The target is an N-acetyltransferase domain-containing protein from Pseudomonadota, and the sequence shown may be just one domain of it. Enzymes of this family typically move an acetyl group from acetyl-CoA onto an amine. The binder is a nanobody, a single antibody domain that reaches its target mainly through three loops, CDR1, CDR2 and CDR3.

Target sequence: MSDIERHVSDTKGRYVLTRDGVEAELTYSIMSPQRIIADHTGVPDALRGSGAGRELVERLVADARAEGVTIIALCPFVRAQASRHPEWADVFS

Starting design: QVQLVETGGGLVQPGGSLRLSCTASGFTFSDYNMTWYRQAPGKQRELVAVIGADGSNTNYTDSVRGRFTISRDNTKNMVYLQMNSLKPEDTAVYYCNVASEDSWGQGTQVTVSS

Backbone model:
């Protein structure tokens, strides 16, 4: 079972997934209380193919829904995930 | 060590233009998205514009869309903000930032006043 931690400052947020001592991350910039920019996804080779990146995006989407926030997918990985998941259209802009 | 140096601020009348520059060092510039923020007196920093690592995929906060243009030159490790049709509410200290990094330069003051 993966642990995902979320760290938020005035300007940025970071999701960190730790699996077997290896960290994957997704970072975003805060444009407003209702809008964020998903700007980077970093999945080490050790976690490639494990679904770590998808899990990070799923958590981002869940939190965005709960908080009434829309996501601008600047990061290519997040953009690809959004295009594969039309059921997430409500949180992406 | 990440270093970000902003220049190009100044005093300008409403409707005027300014071009801000940011010199970046201490990281592989072309691998990272870059962002401009601003901070008006008594307010929190707010995101103004973002540009993808290769110079594509720009986005802007609503209050500057159509007036400001972010760009970058990866051969010079520079990011720019062209500010047109400036308004008094654009008055702030402007900062560039590496999108995934929480290190800040000194900023450059922009004052829009008649």
């Amino acid at each position: 079972m993966s642990d995902i931690e979320r760290h938020v400052s005035d300007t940025k947020g970071r999701y960190v997934l730790t699996r077997d001592g290896v960290e994957a991350e997704l970072t975003y910039s805060i444009m407003s209380p209702q809008r964020i920019i998903a700007d980077h996804t970093g999945v080490p080779d050790a976690l490639r193919g494990s679904g770590a990146g998808r899990e990070l995006v799923e958590r981002l989407v869940a939190d965005a829904r709960a908080e009434g926030v829309t996501i601008i997918a600047l990061c290519p990985f997040v953009r690809a995930q959004a295009s594969r998941h039309p059921e997430w259209a409500d949180v992406f802009s | 060590q990440v270093q970000l140096v902003e220049t190009g601020g100044g005093l300008v009348q409403p409707g005027g233009s300014l071009r801000l520059s940011c010199t970046a060092s201490g990281f592989t510039f072309s691998d990272y998205n870059m962002t401009w923020y601003r901070q008006a007196p008594g307010k929190q920093r707010e995101l103004v514009a973002v540009i993808g690592a290769d110079g594509s995929n720009t986005n802007y906060t609503d209050s500057v869309r159509g007036r400001f243009t972010i760009s970058r030159d990866n051969t010079k490790n520079m990011v720019y903000l062209q500010m047109n049709s400036l308004k008094p509410e654009d008055t702030a200290v402007y900062y560039c930032n590496v999108a995934s990094e929480d290190s800040w330069g000194q900023g450059t003051q922009v004052t829009v006043s008649s």

Both chains are numbered sequentially from their first residue, so binder positions may differ from standard antibody numbering. Nothing here was measured in a laboratory: the structures are computed, and each effect is called from how favorably a prediction model judges the interface.

How does the starting design sit? It is modelled against a mixed surface of the target, with greasy residues (M31, I37, I72, L74) beside charged ones (K12, R35, D39). From CDR1, the binder's N33 hydrogen-bonds to the backbone of D39 and packs against L74. In CDR2, V50 rests on I37 and L74, N57 on L74, and N59 on I72. In CDR3, N97 hydrogen-bonds to K12, while A99 gives K12 a backbone hydrogen bond and touches D39. The framework helps too: Y37 lies on T11, L47 covers M31 and I37, and D62 forms a salt bridge with R35. One awkward neighbor is the binder's R65, which sits close to R35 with the same charge.

In each question below, a mutant is compared with the best design so far, which at first is the starting design.

What happens when N is changed to V at position 33, in CDR1?

Result: The swap is expected to enhance affinity, and the mutant becomes the best design so far. N33's hydrogen bond to the backbone of D39 is gone, but V33 packs on both D39 and L74. Nearby, the binder's Y32 now packs on H40, while L47 lets go of I37. A likely reason is that a small greasy side chain suits L74 better than a polar one.

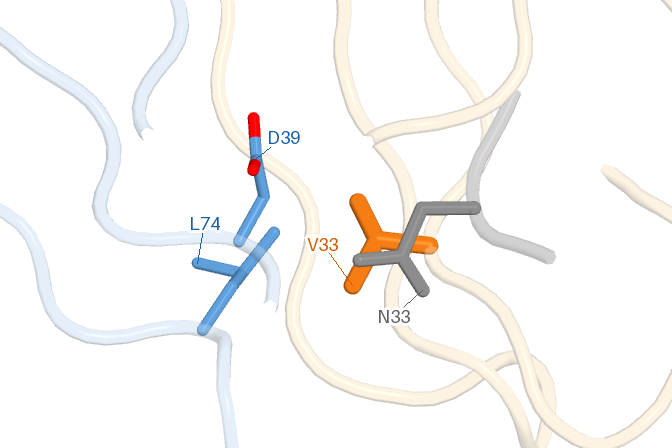
N to V at position 33 beside the target's D39 and L74, with the old side chain gray, the new one orange and the target's residues blue. These views use one predicted model apiece and draw its polar contacts as dashes; the description keeps to bonds found in a majority of the models.

Now two swaps together: V to Y at position 33 and V to K at position 50, in CDR2. Does the pair help?

Result: Predicted binding is much weaker, so the best design so far stays. Before, V33 packed on D39 and L74, and V50 on I37 and L74. For the mutant, the model cannot place either new side chain with confidence. Putting a charged K near greasy I37 and L74 is probably unfavorable, but the two swaps were not separated, so neither can be blamed alone.

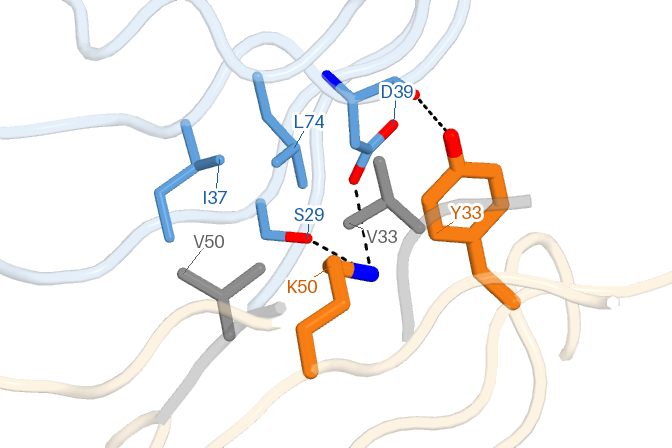
V to Y at position 33 and V to K at position 50, with the target's S29, I37, D39 and L74.

Another pair, both in CDR2: G to S at position 52 and N to I at position 57. Is predicted affinity changed?

Result: Yes, predicted binding is improved, and both swaps are carried forward. G52 and N57 had only faint contact with the target in the previous best. Now S52 packs on L74, and I57 packs on L74 and R79. The gain plausibly comes from added side-chain contact, greasy in the case of I57, though the pair cannot show how much each swap contributes.

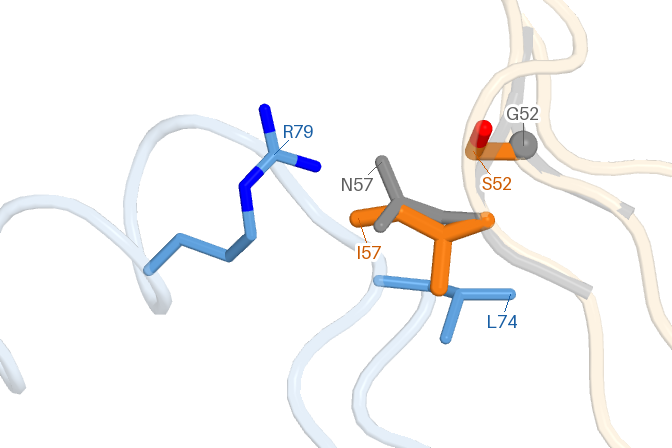
G to S at position 52 and N to I at position 57, with the target's L74 and R79.

Position 33 again: what if V becomes L, a slightly larger greasy residue?

Result: The swap is predicted to be strongly harmful, and V33 is kept. The listed contacts do not explain it, since L33 packs on D39 and L74 just as V33 does. The extra bulk may fit poorly here, but that is only an inference.

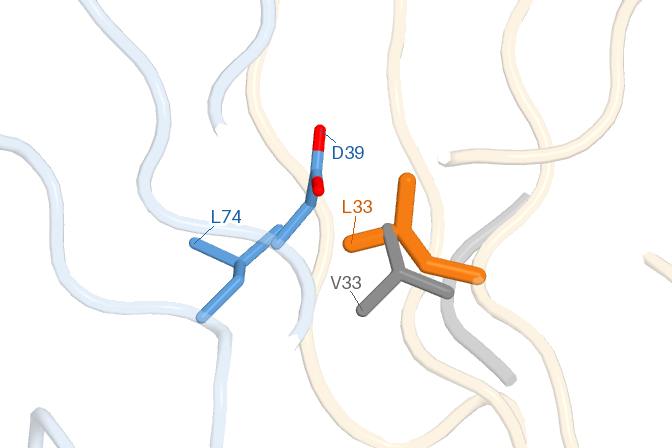
V to L at position 33, with the target's D39 and L74.

Suppose V goes to T at position 33 while D goes to F at position 102, in CDR3. Better or worse?

Result: Predicted binding is weaker, and the mutant is set aside. T33 keeps the packing on D39 and L74 and adds a hydrogen bond to the backbone of D39. F102 packs on S9, K12, G13 and R14, where D102 had no steady contact, and W104 gains T11. Against this, A99 loses its packing on D39. More contacts do not mean a better prediction here, and the pair leaves open which swap costs more.

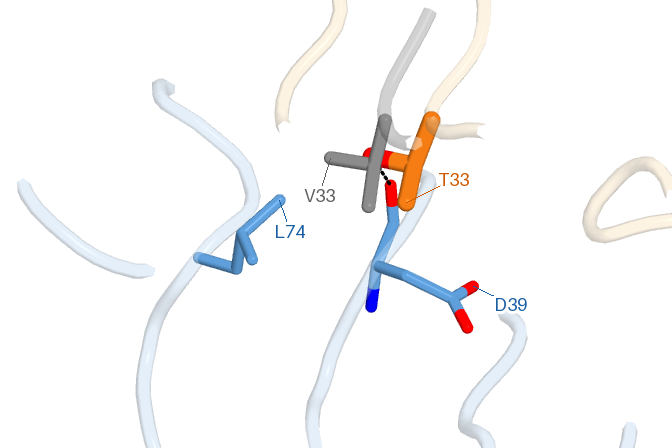
V to T at position 33, with the target's D39 and L74.

In CDR2, S is replaced by G at position 56. Does removing this side chain matter?

Result: Predicted binding is unchanged, and the best design so far remains. Neither S56 nor G56 has a steady contact with the target, which probably explains why the swap is harmless.

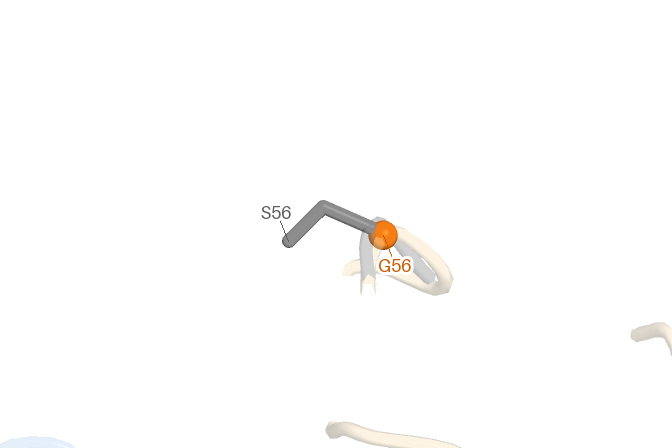
S to G at position 56, where no target residue is close enough to be drawn.

What does an aromatic ring do at position 51, also in CDR2, when I becomes F?

Result: It is expected to reduce affinity by a large margin, so I51 stays. The contacts offer no explanation: both I51 and F51 only graze the target's L74. The cause may lie within the binder itself, but contacts with the target cannot show that.

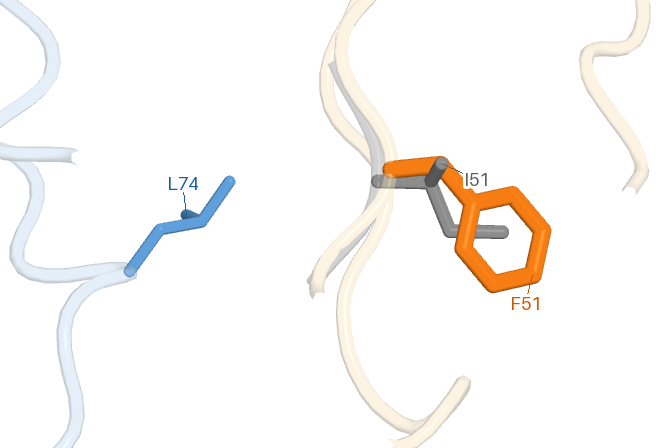
I to F at position 51, with the target's L74.

Position 52 now carries S. Would the longer, still polar Q do better?

Result: No, predicted binding is reduced, and S52 is retained. S52 packs on L74. Q52 gives up that packing and hydrogen-bonds to the backbone of L74 instead. It seems the new polar contact does not make up for the lost packing.

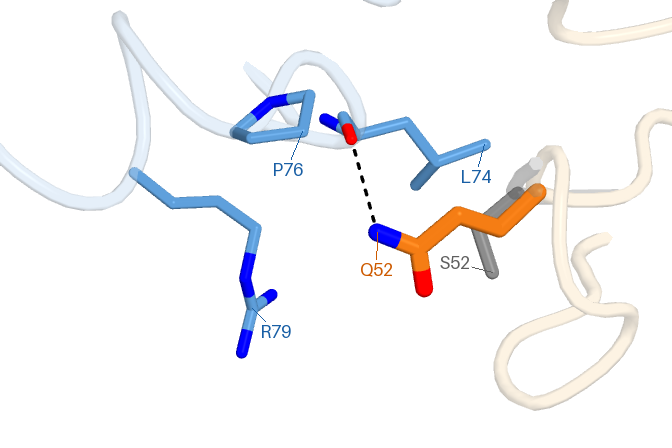
S to Q at position 52, with the target's L74, P76 and R79.

Try V to I at position 33, which adds a single carbon. How is the mutant judged?

Result: The swap is predicted to be harmful, and V33 holds its place. I33 still packs on D39 and L74, so the contact list shows no loss. The added size brings no new partner and may simply be more than this spot accommodates.

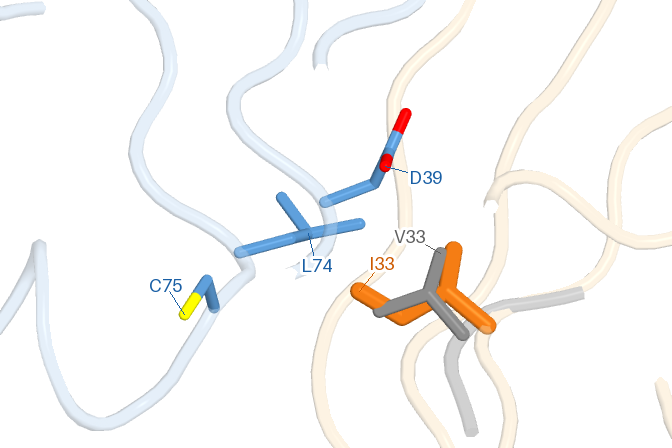
V to I at position 33, with the target's D39, L74 and C75.

In CDR1, one aromatic residue replaces another: Y to W at position 32. Any effect?

Result: The swap looks harmless, with predicted binding unchanged, and Y32 is kept. Both side chains pack on the target's H40. The likely reason is that one aromatic ring can stand in for the other.

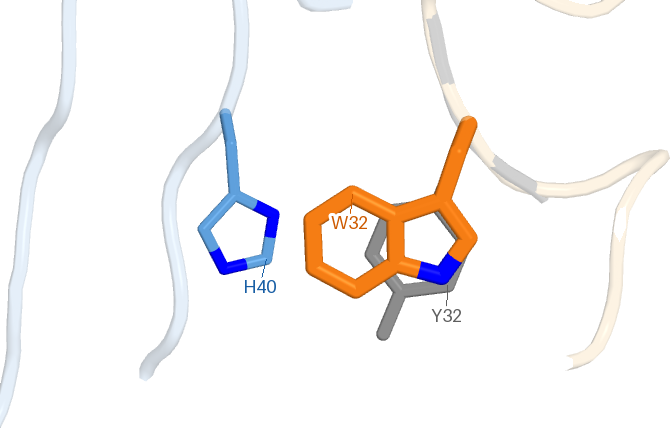
Y to W at position 32, with the target's H40.

What if S at position 52 loses its hydroxyl group and becomes A?

Result: Affinity is expected to stay the same, so S52 remains. A52 packs on L74 as S52 does, which suggests that the hydroxyl adds little at this position.

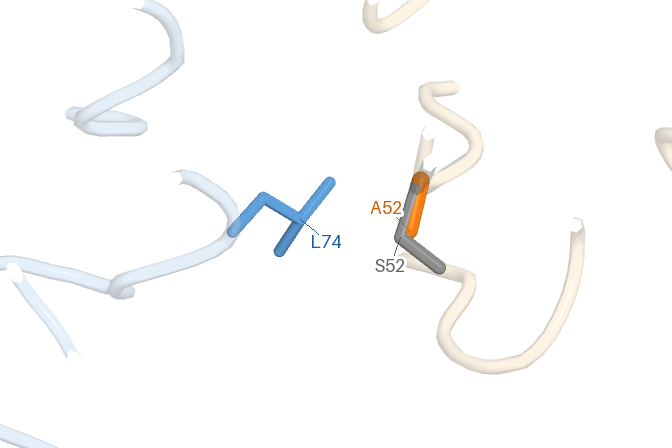
S to A at position 52, with the target's L74.

Two swaps come together: S to V at position 52 and D to E at position 102. What is the effect?

Result: The pair is predicted to be very harmful, and the best design so far is unchanged. V52 still packs on L74, and neither D102 nor E102 has a steady contact. The losses are elsewhere: V33 no longer packs on L74, and I57 loses both L74 and R79, while L47 gains I37. This fits a disturbed greasy patch, but the pair does not show which swap disturbs it.

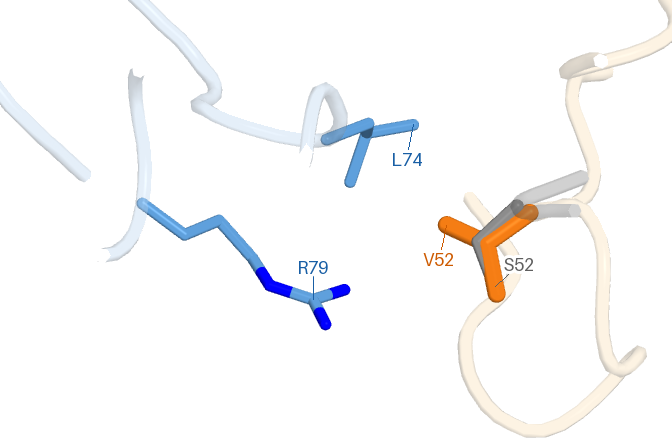
S to V at position 52, with the target's L74 and R79.

Next, N replaces S at position 52. Is this polar side chain tolerated?

Result: It is, as predicted binding is unchanged, and S52 is kept. N52 packs on L74 just as S52 does. Keeping that contact is probably enough for the swap to be harmless.

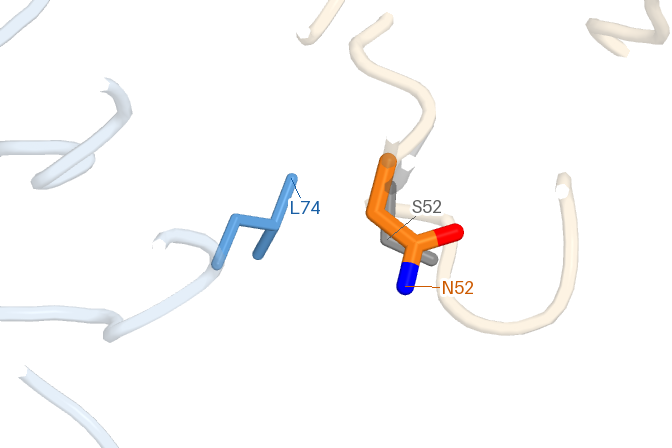
S to N at position 52, with the target's L74.

A CDR1 pair follows: Y to Q at position 32 and T to I at position 35. Does it shift the prediction?

Result: Not noticeably, so the best design so far stands. Q32 loses the packing on H40 that Y32 had. I35 brushes K12, S29 and D39, where T35 brushed only S29. E101 also loses its backbone hydrogen bond to K12. The contact with H40 may therefore matter little, although a small benefit from I35 could be hiding a cost.

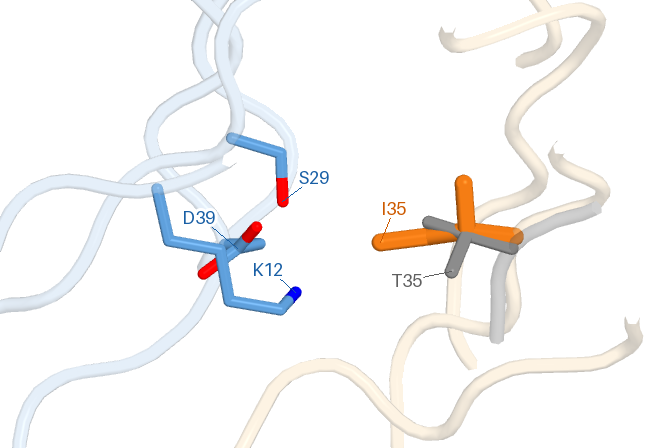
T to I at position 35, with the target's K12, S29 and D39.

What about I to V at position 51 combined with N to D at position 59, both in CDR2?

Result: Predicted affinity is level with the best design so far, which is kept. V51 grazes L74 just as I51 did. D59 keeps N59's packing on M31 and adds a salt bridge with R35, and Y60 gains a backbone hydrogen bond to R35. Since D62 already pairs with R35, a second acidic partner may add little, though the two swaps were tested only together.

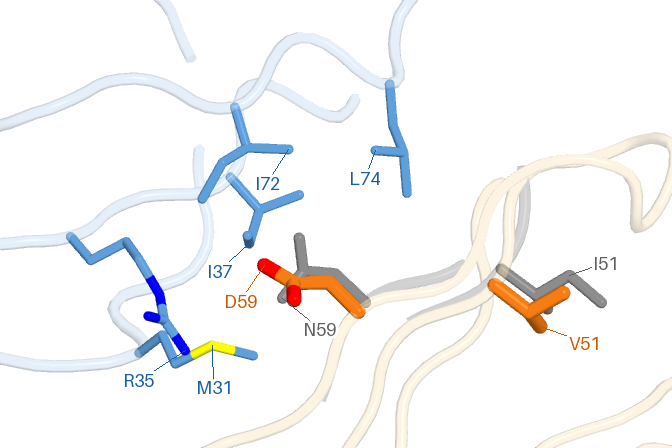
I to V at position 51 and N to D at position 59, with the target's M31, R35, I37, I72 and L74.

In CDR3, N becomes E at position 97, bringing a negative charge. Does that strengthen the interface?

Result: The swap is predicted to be harmless but no help, and N97 stays. N97's hydrogen bond to K12 becomes a salt bridge, and Y60 gains a backbone hydrogen bond to R35. Meanwhile, N59 loses its packing on M31, and E101 its backbone hydrogen bond to K12. The gains and losses may roughly cancel.

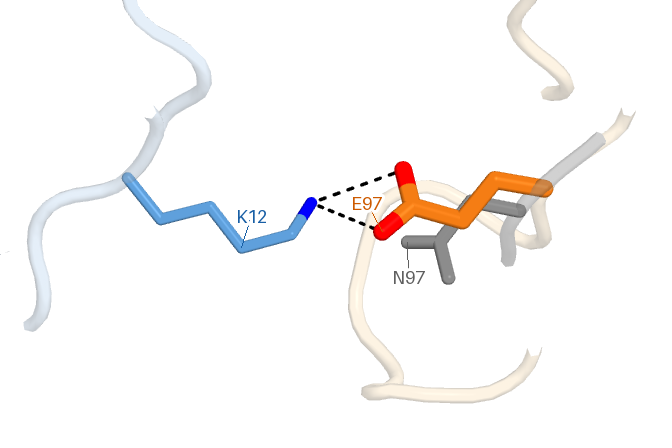
N to E at position 97, with the target's K12.

Two positively charged residues enter at once: I to R at position 51 and S to K at position 100, in CDR3. What changes?

Result: Predicted binding is unchanged, and neither swap is carried forward. R51 only grazes L74, as I51 did. K100 packs on H40, where S100 had faint contact with E25, T27 and H40. E101 loses its backbone hydrogen bond to K12, which may offset the new packing.

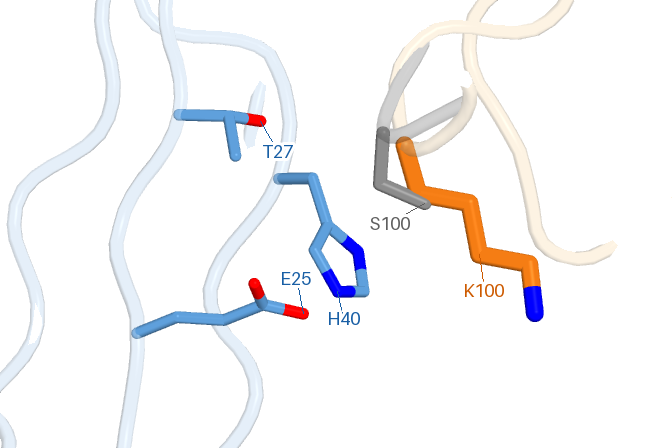
S to K at position 100, with the target's E25, T27 and H40.

What if V at position 50 is trimmed to the smaller A?

Result: The swap is expected to enhance affinity, and the mutant becomes the best design so far. V50 packed on I37 and L74, and A50 keeps only I37. Around it, N59 moves its packing from M31 to I37 and I72, and T61 takes up M31. The smaller side chain may leave room for these neighbors to settle more closely.

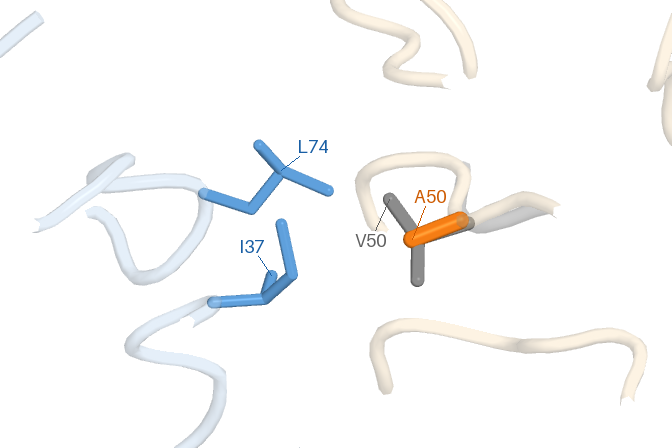
V to A at position 50, with the target's I37 and L74.

This mutant is the best overall. It differs from the start by V33, A50, S52 and I57, and its predicted binding is much stronger than that of the starting design.

Final design: QVQLVETGGGLVQPGGSLRLSCTASGFTFSDYVMTWYRQAPGKQRELVAAISADGSITNYTDSVRGRFTISRDNTKNMVYLQMNSLKPEDTAVYYCNVASEDSWGQGTQVTVSS

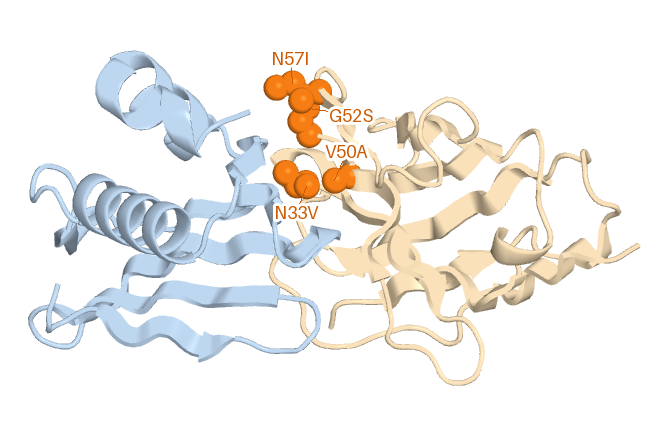
The whole final complex, with the target pale blue, the binder pale orange and the side chains that differ from the start as orange spheres.

What does this target want from a binder? The predictions favor a compact, greasy center. At position 33, beside D39 and L74, V is preferred: N is weaker, and so are the larger I and L. T and Y also did worse, but each came with another swap. At position 50, against I37, small A beats V, while K was seen only in a failing pair.

Around L74, position 52 accepts S, A or N about equally. Q, which trades packing for a hydrogen bond, is weaker, and V is unresolved because it came with E102. I57, which covers L74 and R79, belongs to a helpful pair, so its own share is unknown. F is best avoided at position 51, whereas V and R there did no visible harm in pairs.

At the edges, the final model has polar and charged contacts. K12 receives a hydrogen bond from N97 and backbone hydrogen bonds from V98, A99 and E101, and E97 serves about as well as N97. D62 pairs with R35, so an acidic residue makes sense there, although position 62 was never varied. R65 remains close to R35 with the same charge, which argues against adding more positive charge at that spot. Position 32 seems forgiving, since W matches Y, and even Q did no harm alongside I35. Position 56 can lose its side chain freely. Both pairs that changed D102 did worse, so leaving it alone is the cautious choice, not a proven rule.

The broad lesson is that the predictions reward small, well-fitted side chains over the greasy patch more reliably than extra bulk, extra charge or a longer list of contacts.